The target was a DUF2007 domain-containing protein from Planctomycetales.

Target sequence: MTVDPNNPEVLVRVSTLAEATAIATALSARGVEASTIGSYTAGFLAEAPGTVDVVVRQQDLVRAQGLLQELRDGTE

Starting antibody Fv, numbered sequentially along each chain: VH: QVQLVQSGAEVKKPGASVKLSCKASGYTFTDYRMNWVRQAPGQGLEWIGRIRIEKGKTSYAQKFQGRATLTADESTSTAYMELSSLRSEDTAVYFCAREEVTEFLSELDYWGQGTLVTVSS VL: DIQMTQSPSSLSASVGDRVTITCRASQSDIALFNWYQQKPGKAPKLLIYAFEFLQSGVPSRFSGSGSGTDFTLTISSLQPEDFATYYCQQHGSGLTTFGQGTKVEIK

Predicted structure:
């Protein structure tokens, strides 16, 4: 099985679109393509709150994880 | 209701120090950072620094490194900013402003009323 | 530290005008970007956070956009209560920088 380097990978899950947008924008400014995928807990039977995924290409995952840690360190 | 109530106006001479207070209420003080921002008459906003209340960790704008000291007292929910070696150009309104501790957001959502510090001979 | 340059420094506009204020960062590695409104004698008020999201209670005529080094605040139809000074703010690497402000005055 060959891993496609363009496969989407979840970098991080956050609770708000604002947080996801901040991460995706910061990654894009540093040359990493990122997108946000929001999921709402479906209907009246949902047990978990909605989350927003920040998604990168697999080839960028290690670099994106490093950049994400820099962002975390910057908010301490 | 979130409130930040700041200490009263100060008049100081050049070379003195001033210590301003900002009393927080209506939220869990240790869950947030406190920022200090000043505004000289007719001028824009200038960030001084911030303190993470729970850990006591501080960050300062380069211009204020060595002159500004941020502290907090958890038992009274009060943040403090001390500025030393005052000059006339330190005359300004000094604001405290709350920042929620999150991994990726850093907005100043509630502000104190401001404290005027006047430095004159 | 990253420098933030707002333009224009001031502008005069009429009620109903579309107003655009820009802010330029000296570096493209901005982590976060916010906008504040300040009226004379008052503390600043958070208007837009995380580039484009309206703070609670802010009218929908306000919008934020931009990426890289260029960011824009737009007021789609200026109202009497919108005459104020507007500040951009960036956050990165534990530091915060404000732009110098844009004063919006009544024509």
């Amino acid at each position: 099985m060959t891993v496609d380097p363009n496969n989407p990978e979840v970098l991080v899950r956050v609770s708000t679109l604002a947080e996801a947008t901040a991460i995706a924008t910061a990654l894009s400014a540093r040359g990493v393509e990122a997108s946000t995928i929001g999921s709402y807990t479906a209907g009246f039977l949902a047990e978990a709150p909605g989350t927003v995924d920040v998604v990168v290409r697999q080839q960028d995952l290690v670099r994106a994880q490093g950049l994400l840690q820099e962002l975390r360190d910057g908010t301490e | 209701q979130v409130q930040l109530v700041q200490s009263g106006a100060e008049v100081k001479k050049p070379g003195a120090s001033v210590k301003l207070s900002c009393k927080a209420s209506g939220y869990t003080f240790t869950d947030y950072r406190m920022n200090w921002v000043r505004q000289a008459p007719g001028q824009g906003l200038e960030w001084i620094g911030r303190i993470r209340i729970e850990k006591g960790k501080t960050s300062y704008a380069q211009k204020f490194q060595g002159r500004a000291t941020l502290t907090a007292d958890e038992s009274t929910s009060t943040a403090y900013m001390e500025l030393s070696s005052l000059r006339s150009e330190d005359t300004a309104v000094y604001f405290c402003a709350r920042e929620e501790v999150t991994e990726f957001l850093s907005e100043l959502d509630y502000w104190g009323q401001g404290t005027l510090v006047t430095v004159s001979s | 530290d990253i420098q933030m340059t707002q333009s224009p420094s001031s502008l005069s506009a009429s009620v109903g005008d579309r107003v655009t204020i820009t802010c330029r960062a000296s570096q493209s590695d901005i982590a976060l970007f916010n906008w504040y409104q300040q009226k004379p004698g008052k503390a600043p008020k958070l208007l837009i956070y995380a580039f484009e999201f309206l703070q609670s209670g802010v009218p929908s005529r306000f919008s934020g956009s931009g990426s890289g080094t260029d960011f824009t605040l737009t007021i789609s139809s200026l109202q009497p209560e919108d005459f104020a000074t507007y500040y951009c703010q960036q956050h990165g690497s534990g530091l915060t920088t404000f732009g110098q402000g844009t004063k919006v005055e009544i024509k």

All structures and binding effects here were predicted by computer, not measured in experiments.

## Candidate 1: light 53

The first mutation was light phenylalanine 53 to leucine, replacing a CDR-L2 ring that lay against target Leu17, Ala18 and Thr21. Predicted binding was essentially unchanged, and the parent sequence stayed. Leucine reached only Ala18, but new contacts from light CDR-L1 may have offset the losses.

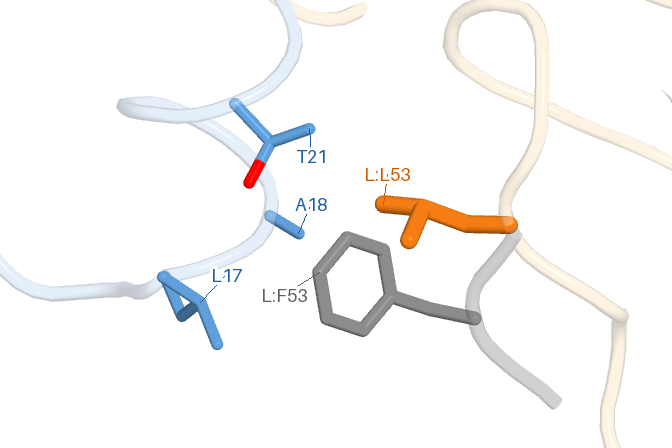
Light phenylalanine 53 (gray) to leucine (orange), with target Leu17, Ala18 and Thr21 (blue). Here and below, any dashes link polar atoms that lie close in one sampled model; some don't hold up in repeat predictions, and the text doesn't count them.

## Candidate 2: heavy 102, light 94

Heavy threonine 102 to valine came with light glycine 94 to lysine. The threonine grazed target Glu19 and Thr75, while the glycine shared a backbone hydrogen bond with target Gly74. Predicted affinity fell. No reliable complex emerged, leaving the cause open.

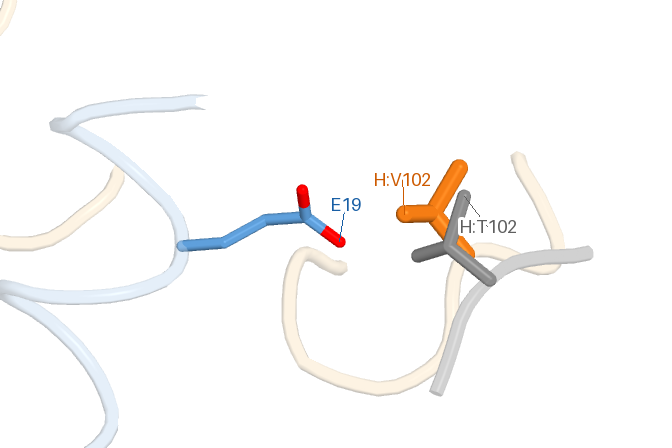
Heavy threonine 102 to valine, near target Glu19.

## Candidate 3: heavy 102, light 31

Heavy threonine 102 to alanine was paired with light alanine 31 to leucine, where the alanine brushed target Ala22, Ala26 and Leu71. The result was a predicted loss, with no dependable binding geometry. Leucine may have crowded the target helices, though this candidate, like the last, also removed the threonine's hydroxyl.

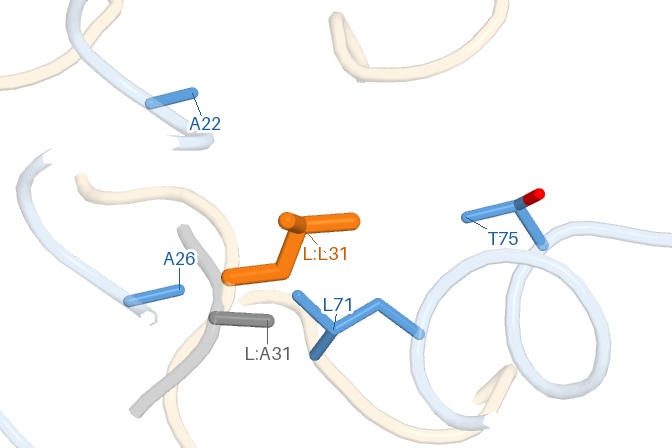
Light alanine 31 to leucine, beside target Ala22, Ala26, Leu71 and Thr75.

## Candidate 4: light 92 and 93

Two CDR-L3 neighbors changed: light glycine 92 to alanine and serine 93 to glycine. Only the serine touched the target, faintly, at Gly74. This candidate scored above the parent sequence and replaced it. Contacts stayed the same, so moving the flexible glycine may instead have suited the loop's shape.

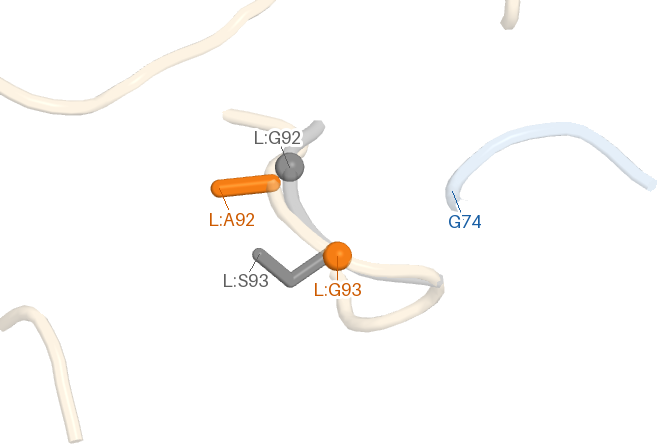
Light glycine 92 to alanine and serine 93 to glycine, near target Gly74.

## Candidate 5: light 94

Light glycine 94 to lysine returned alone, at the backbone link to target Gly74. Predicted binding was reduced. Lysine rested against Gly74 without that hydrogen bond, and light Ile30 lost its backbone bond to target Arg30. Those missing bonds probably mattered in this parent sequence.

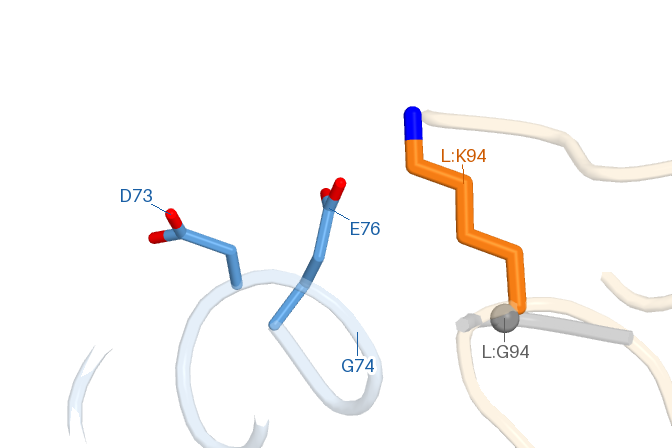
Light glycine 94 to lysine, with target Asp73, Gly74 and Glu76.

## Candidate 6: heavy 33

Heavy arginine 33 to phenylalanine altered a CDR-H1 side chain that hydrogen-bonded to the backbone of target Thr75 and Glu76. Predicted affinity fell sharply, and the complex could not be modelled with confidence. Phenylalanine cannot donate those bonds, and perhaps nothing here compensated.

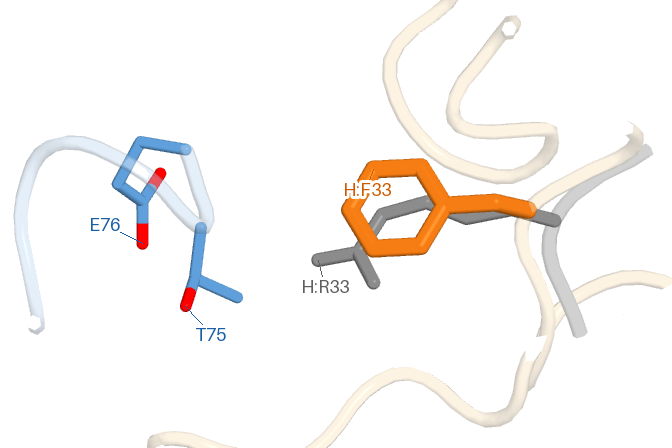
Heavy arginine 33 to phenylalanine, beside target Thr75 and Glu76.

## Candidate 7: heavy 103, light 94

This candidate combined heavy glutamate 103 to aspartate with light glycine 94 to leucine. The glutamate formed a salt bridge with target Arg72 and a backbone bond to Thr75; the glycine bonded to target Gly74. A large predicted loss followed, without a trustworthy structure. The shorter aspartate may have missed Arg72, or leucine may have disturbed CDR-L3.

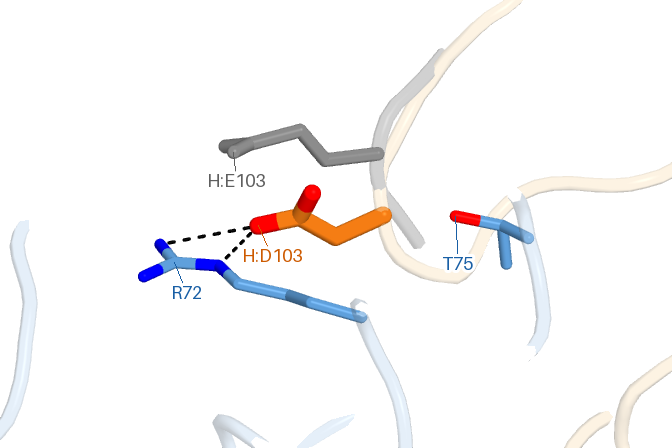
Heavy glutamate 103 to aspartate, with target Arg72 and Thr75.

## Candidate 8: heavy 33 and 54, light 29

Heavy arginine 33 to phenylalanine was joined by heavy glutamate 54 to lysine and light aspartate 29 to glutamate. Arg33 held the target's tail, Glu54 had no stable contact, and Asp29 bonded through its backbone to target Arg30. The trio scored far below the parent sequence. Its placement was uncertain, but losing the arginine's bonds could again have contributed.

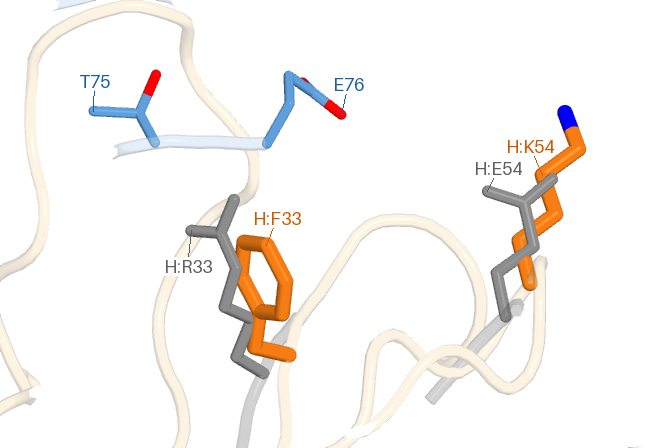
Heavy arginine 33 to phenylalanine and glutamate 54 to lysine, with target Thr75 and Glu76.

## Candidate 9: light 29

Light aspartate 29 to glutamate was then tested singly, beside target Arg30. Predicted affinity held level, so the parent sequence remained. Glutamate kept the backbone bond, which needs no particular side chain, and also leaned on Arg30, while heavy Glu103 lost some packing against target Arg72.

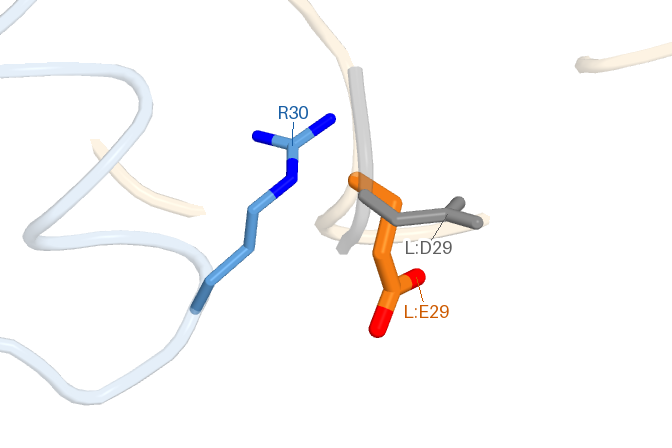
Light aspartate 29 to glutamate, next to target Arg30.

## Candidate 10: light 95

Light leucine 95 to isoleucine changed a CDR-L3 residue with no lasting target contact. Predicted binding was about the same, and the mutation was dropped. The similarly hydrophobic isoleucine also stayed clear, and a new bond from heavy Arg52 to the target Glu76 backbone brought no evident benefit.

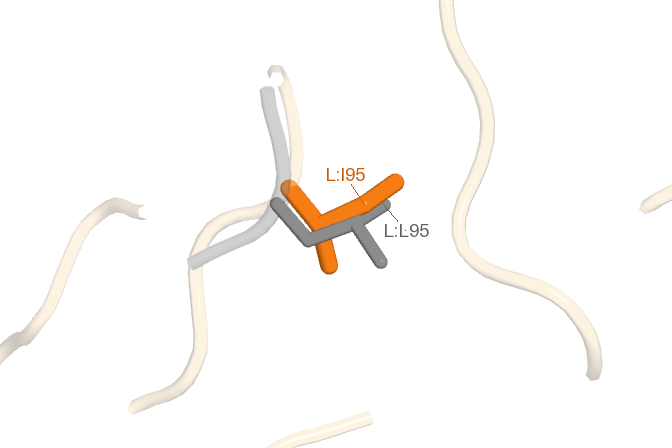
Light leucine 95 to isoleucine, with no target residue close enough to draw.

## Candidate 11: heavy 52, light 28 and 32

Three side chains shrank: heavy arginine 52 to serine, light serine 28 to glycine and light leucine 32 to alanine. The first two skimmed target Glu76 and Ala29, respectively, and the leucine sat against target Ala22. Predicted affinity dropped steeply, with no convincing complex. Lost hydrophobic cover over Ala22 was one possible cause.

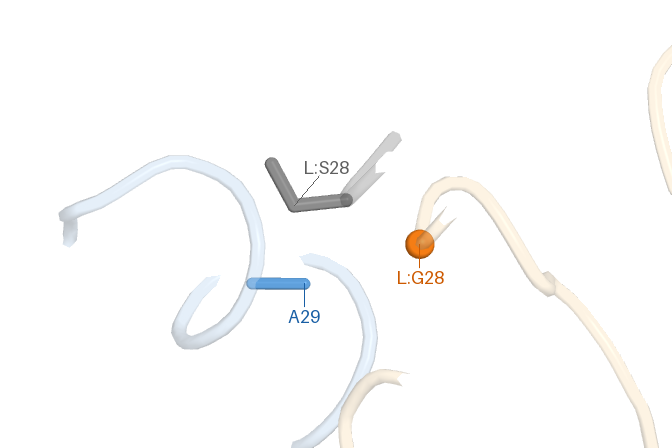
Light serine 28 to glycine, near target Ala29.

## Candidate 12: heavy 103 and 105, light 52

The mutations were heavy glutamate 103 to arginine, heavy leucine 105 to phenylalanine and light glutamate 52 to glycine. Glu103 paired with target Arg72, Leu105 covered target Ala18 and Glu19, and Glu52 grazed target Thr21. Predicted binding was greatly reduced. No firm structure resulted, but an arginine facing Arg72 would plausibly turn attraction into repulsion.

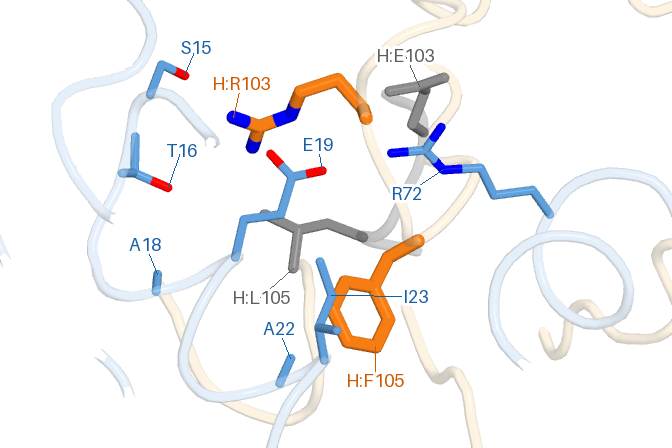
Heavy glutamate 103 to arginine and leucine 105 to phenylalanine, with target residues including Ala18, Glu19 and Arg72.

## Candidate 13: heavy 33 and 107, light 29

Heavy arginine 33 to phenylalanine and light aspartate 29 to glutamate now accompanied heavy glutamate 107 to tyrosine. Arg33 bonded to the target's tail and Asp29 to target Arg30, while Glu107 made no consistent contact. Predicted affinity rose, and all three entered the parent sequence.

Phe33 lay against target Glu76, Glu29 only brushed Arg30, and Tyr107 stayed off the target. Heavy Val101 gained contact with target Thr75, and heavy Thr102 bonded to target Glu19. Since the other two mutations had not helped before, Tyr107 may have reshaped CDR-H3 to suit the phenylalanine, though it was never tested alone.

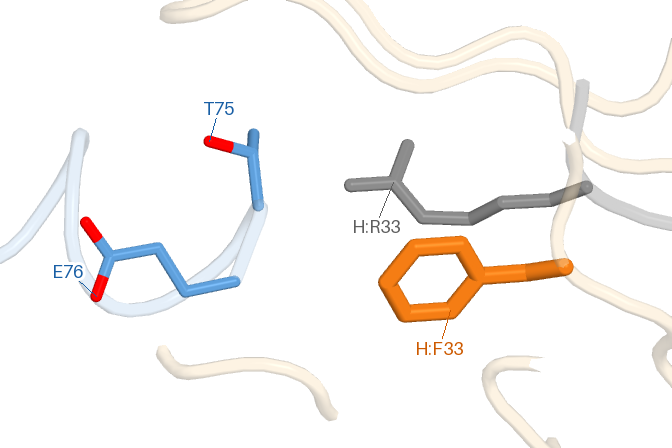
Heavy arginine 33 to phenylalanine, alongside target Thr75 and Glu76.

## Candidate 14: light 96

Light threonine 96 to phenylalanine altered a CDR-L3 position lacking regular target contact. It gave a predicted gain and was carried forward. The ring stayed off the target too, but the backbones of heavy Glu103 and Phe104 gained bonds to target Glu19, and light Ile30 reached target Leu27. It may have braced the neighboring loops.

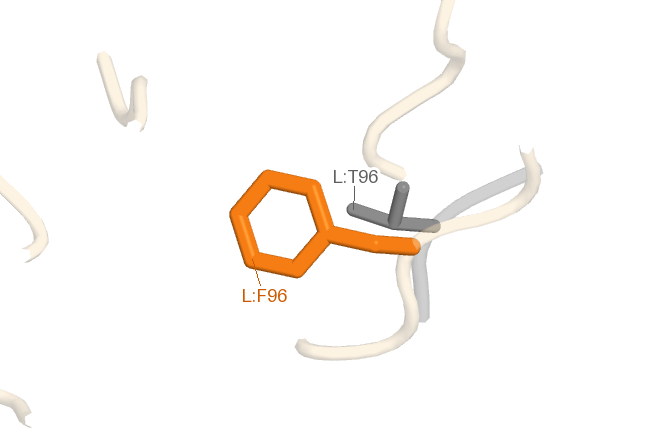
Light threonine 96 to phenylalanine, with no target residue within drawing range.

## Candidate 15: heavy 101 and 106, light 94

Heavy valine 101 to threonine and serine 106 to alanine came with light glycine 94 to lysine. The valine rested on target Thr75, the serine grazed it, and the glycine now only skimmed target Gly74. The candidate scored far below the parent sequence, and no reliable structure was available to explain why.

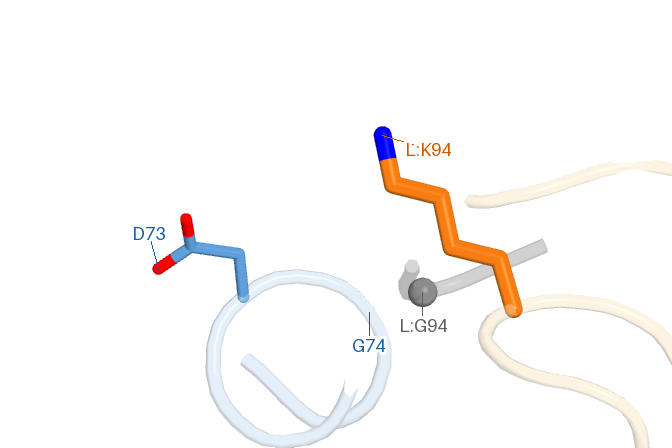
Light glycine 94 to lysine, near target Asp73 and Gly74.

## Candidate 16: heavy 55 and 101, light 94

Heavy valine 101 to threonine and light glycine 94 to lysine, beside target Thr75 and Gly74, were retried with heavy lysine 55 to asparagine, a position without stable contact. Predicted binding was roughly unchanged, and the parent sequence stood. Thr101 still met Thr75, and Lys94 bonded to the target Asp73 backbone. Their tolerance here suggested that losing heavy Ser106 hurt the previous candidate, although Asn55 might instead have compensated.

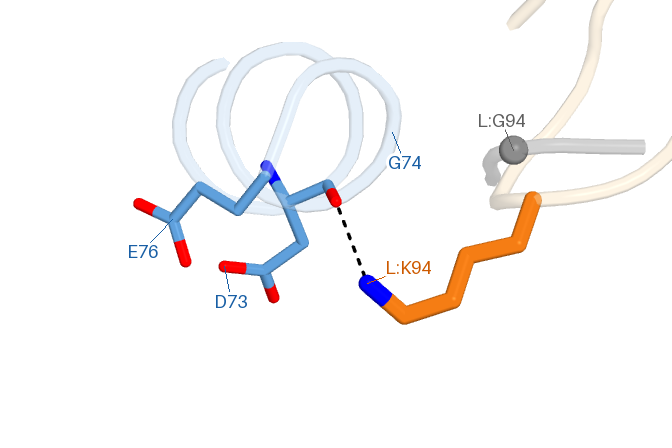
Light glycine 94 to lysine, among target Asp73, Gly74 and Glu76.

## What the predictions favored

Candidate 14 was the best overall, scoring far above the start with a moderately confident predicted interface. It carried heavy Phe33 and Tyr107 and light Glu29, Ala92, Gly93 and Phe96.

Final sequence: VH: QVQLVQSGAEVKKPGASVKLSCKASGYTFTDYFMNWVRQAPGQGLEWIGRIRIEKGKTSYAQKFQGRATLTADESTSTAYMELSSLRSEDTAVYFCAREEVTEFLSYLDYWGQGTLVTVSS VL: DIQMTQSPSSLSASVGDRVTITCRASQSEIALFNWYQQKPGKAPKLLIYAFEFLQSGVPSRFSGSGSGTDFTLTISSLQPEDFATYYCQQHAGGLFTFGQGTKVEIK

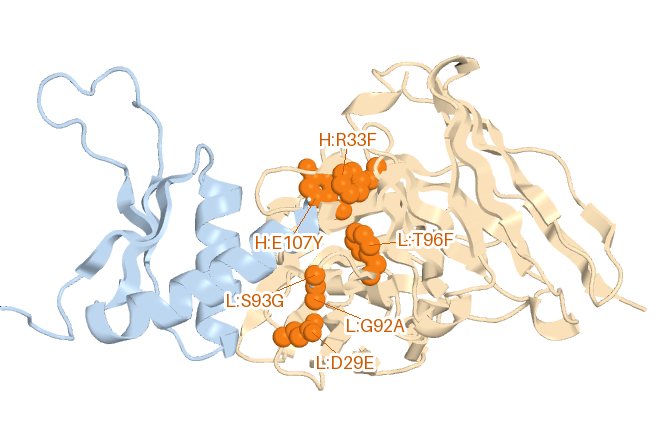
The final complex, with the target pale blue, the binder pale orange and mutated side chains as orange spheres.

The predictions favored hydrophobic side chains over the target's helices. Heavy Phe104 contacted target Val12, Val14, Ile23, Leu68, Leu71 and Arg72. Light Ile30 covered target Ala26, Leu27, Leu67 and Leu71, while light Leu32, Phe51 and Phe53 lined the stretch from target Ala18 to Ala26.

Polar anchors surrounded them: heavy Glu103 paired with target Arg72, heavy Thr102 bonded to target Glu19, and heavy Arg50 and light His91 held the target Gly74 backbone. Phenylalanine at heavy 33 was favored only in a combination that included Tyr107, and mutations just off the interface also helped.

The predictions argued against combinations that shortened or reversed the charge of heavy Glu103, removed the heavy Thr102 hydroxyl, enlarged light Ala31 or trimmed light Leu32, though none of these was isolated. Glycine remained the safer choice at light 94, where larger residues never brought a predicted gain.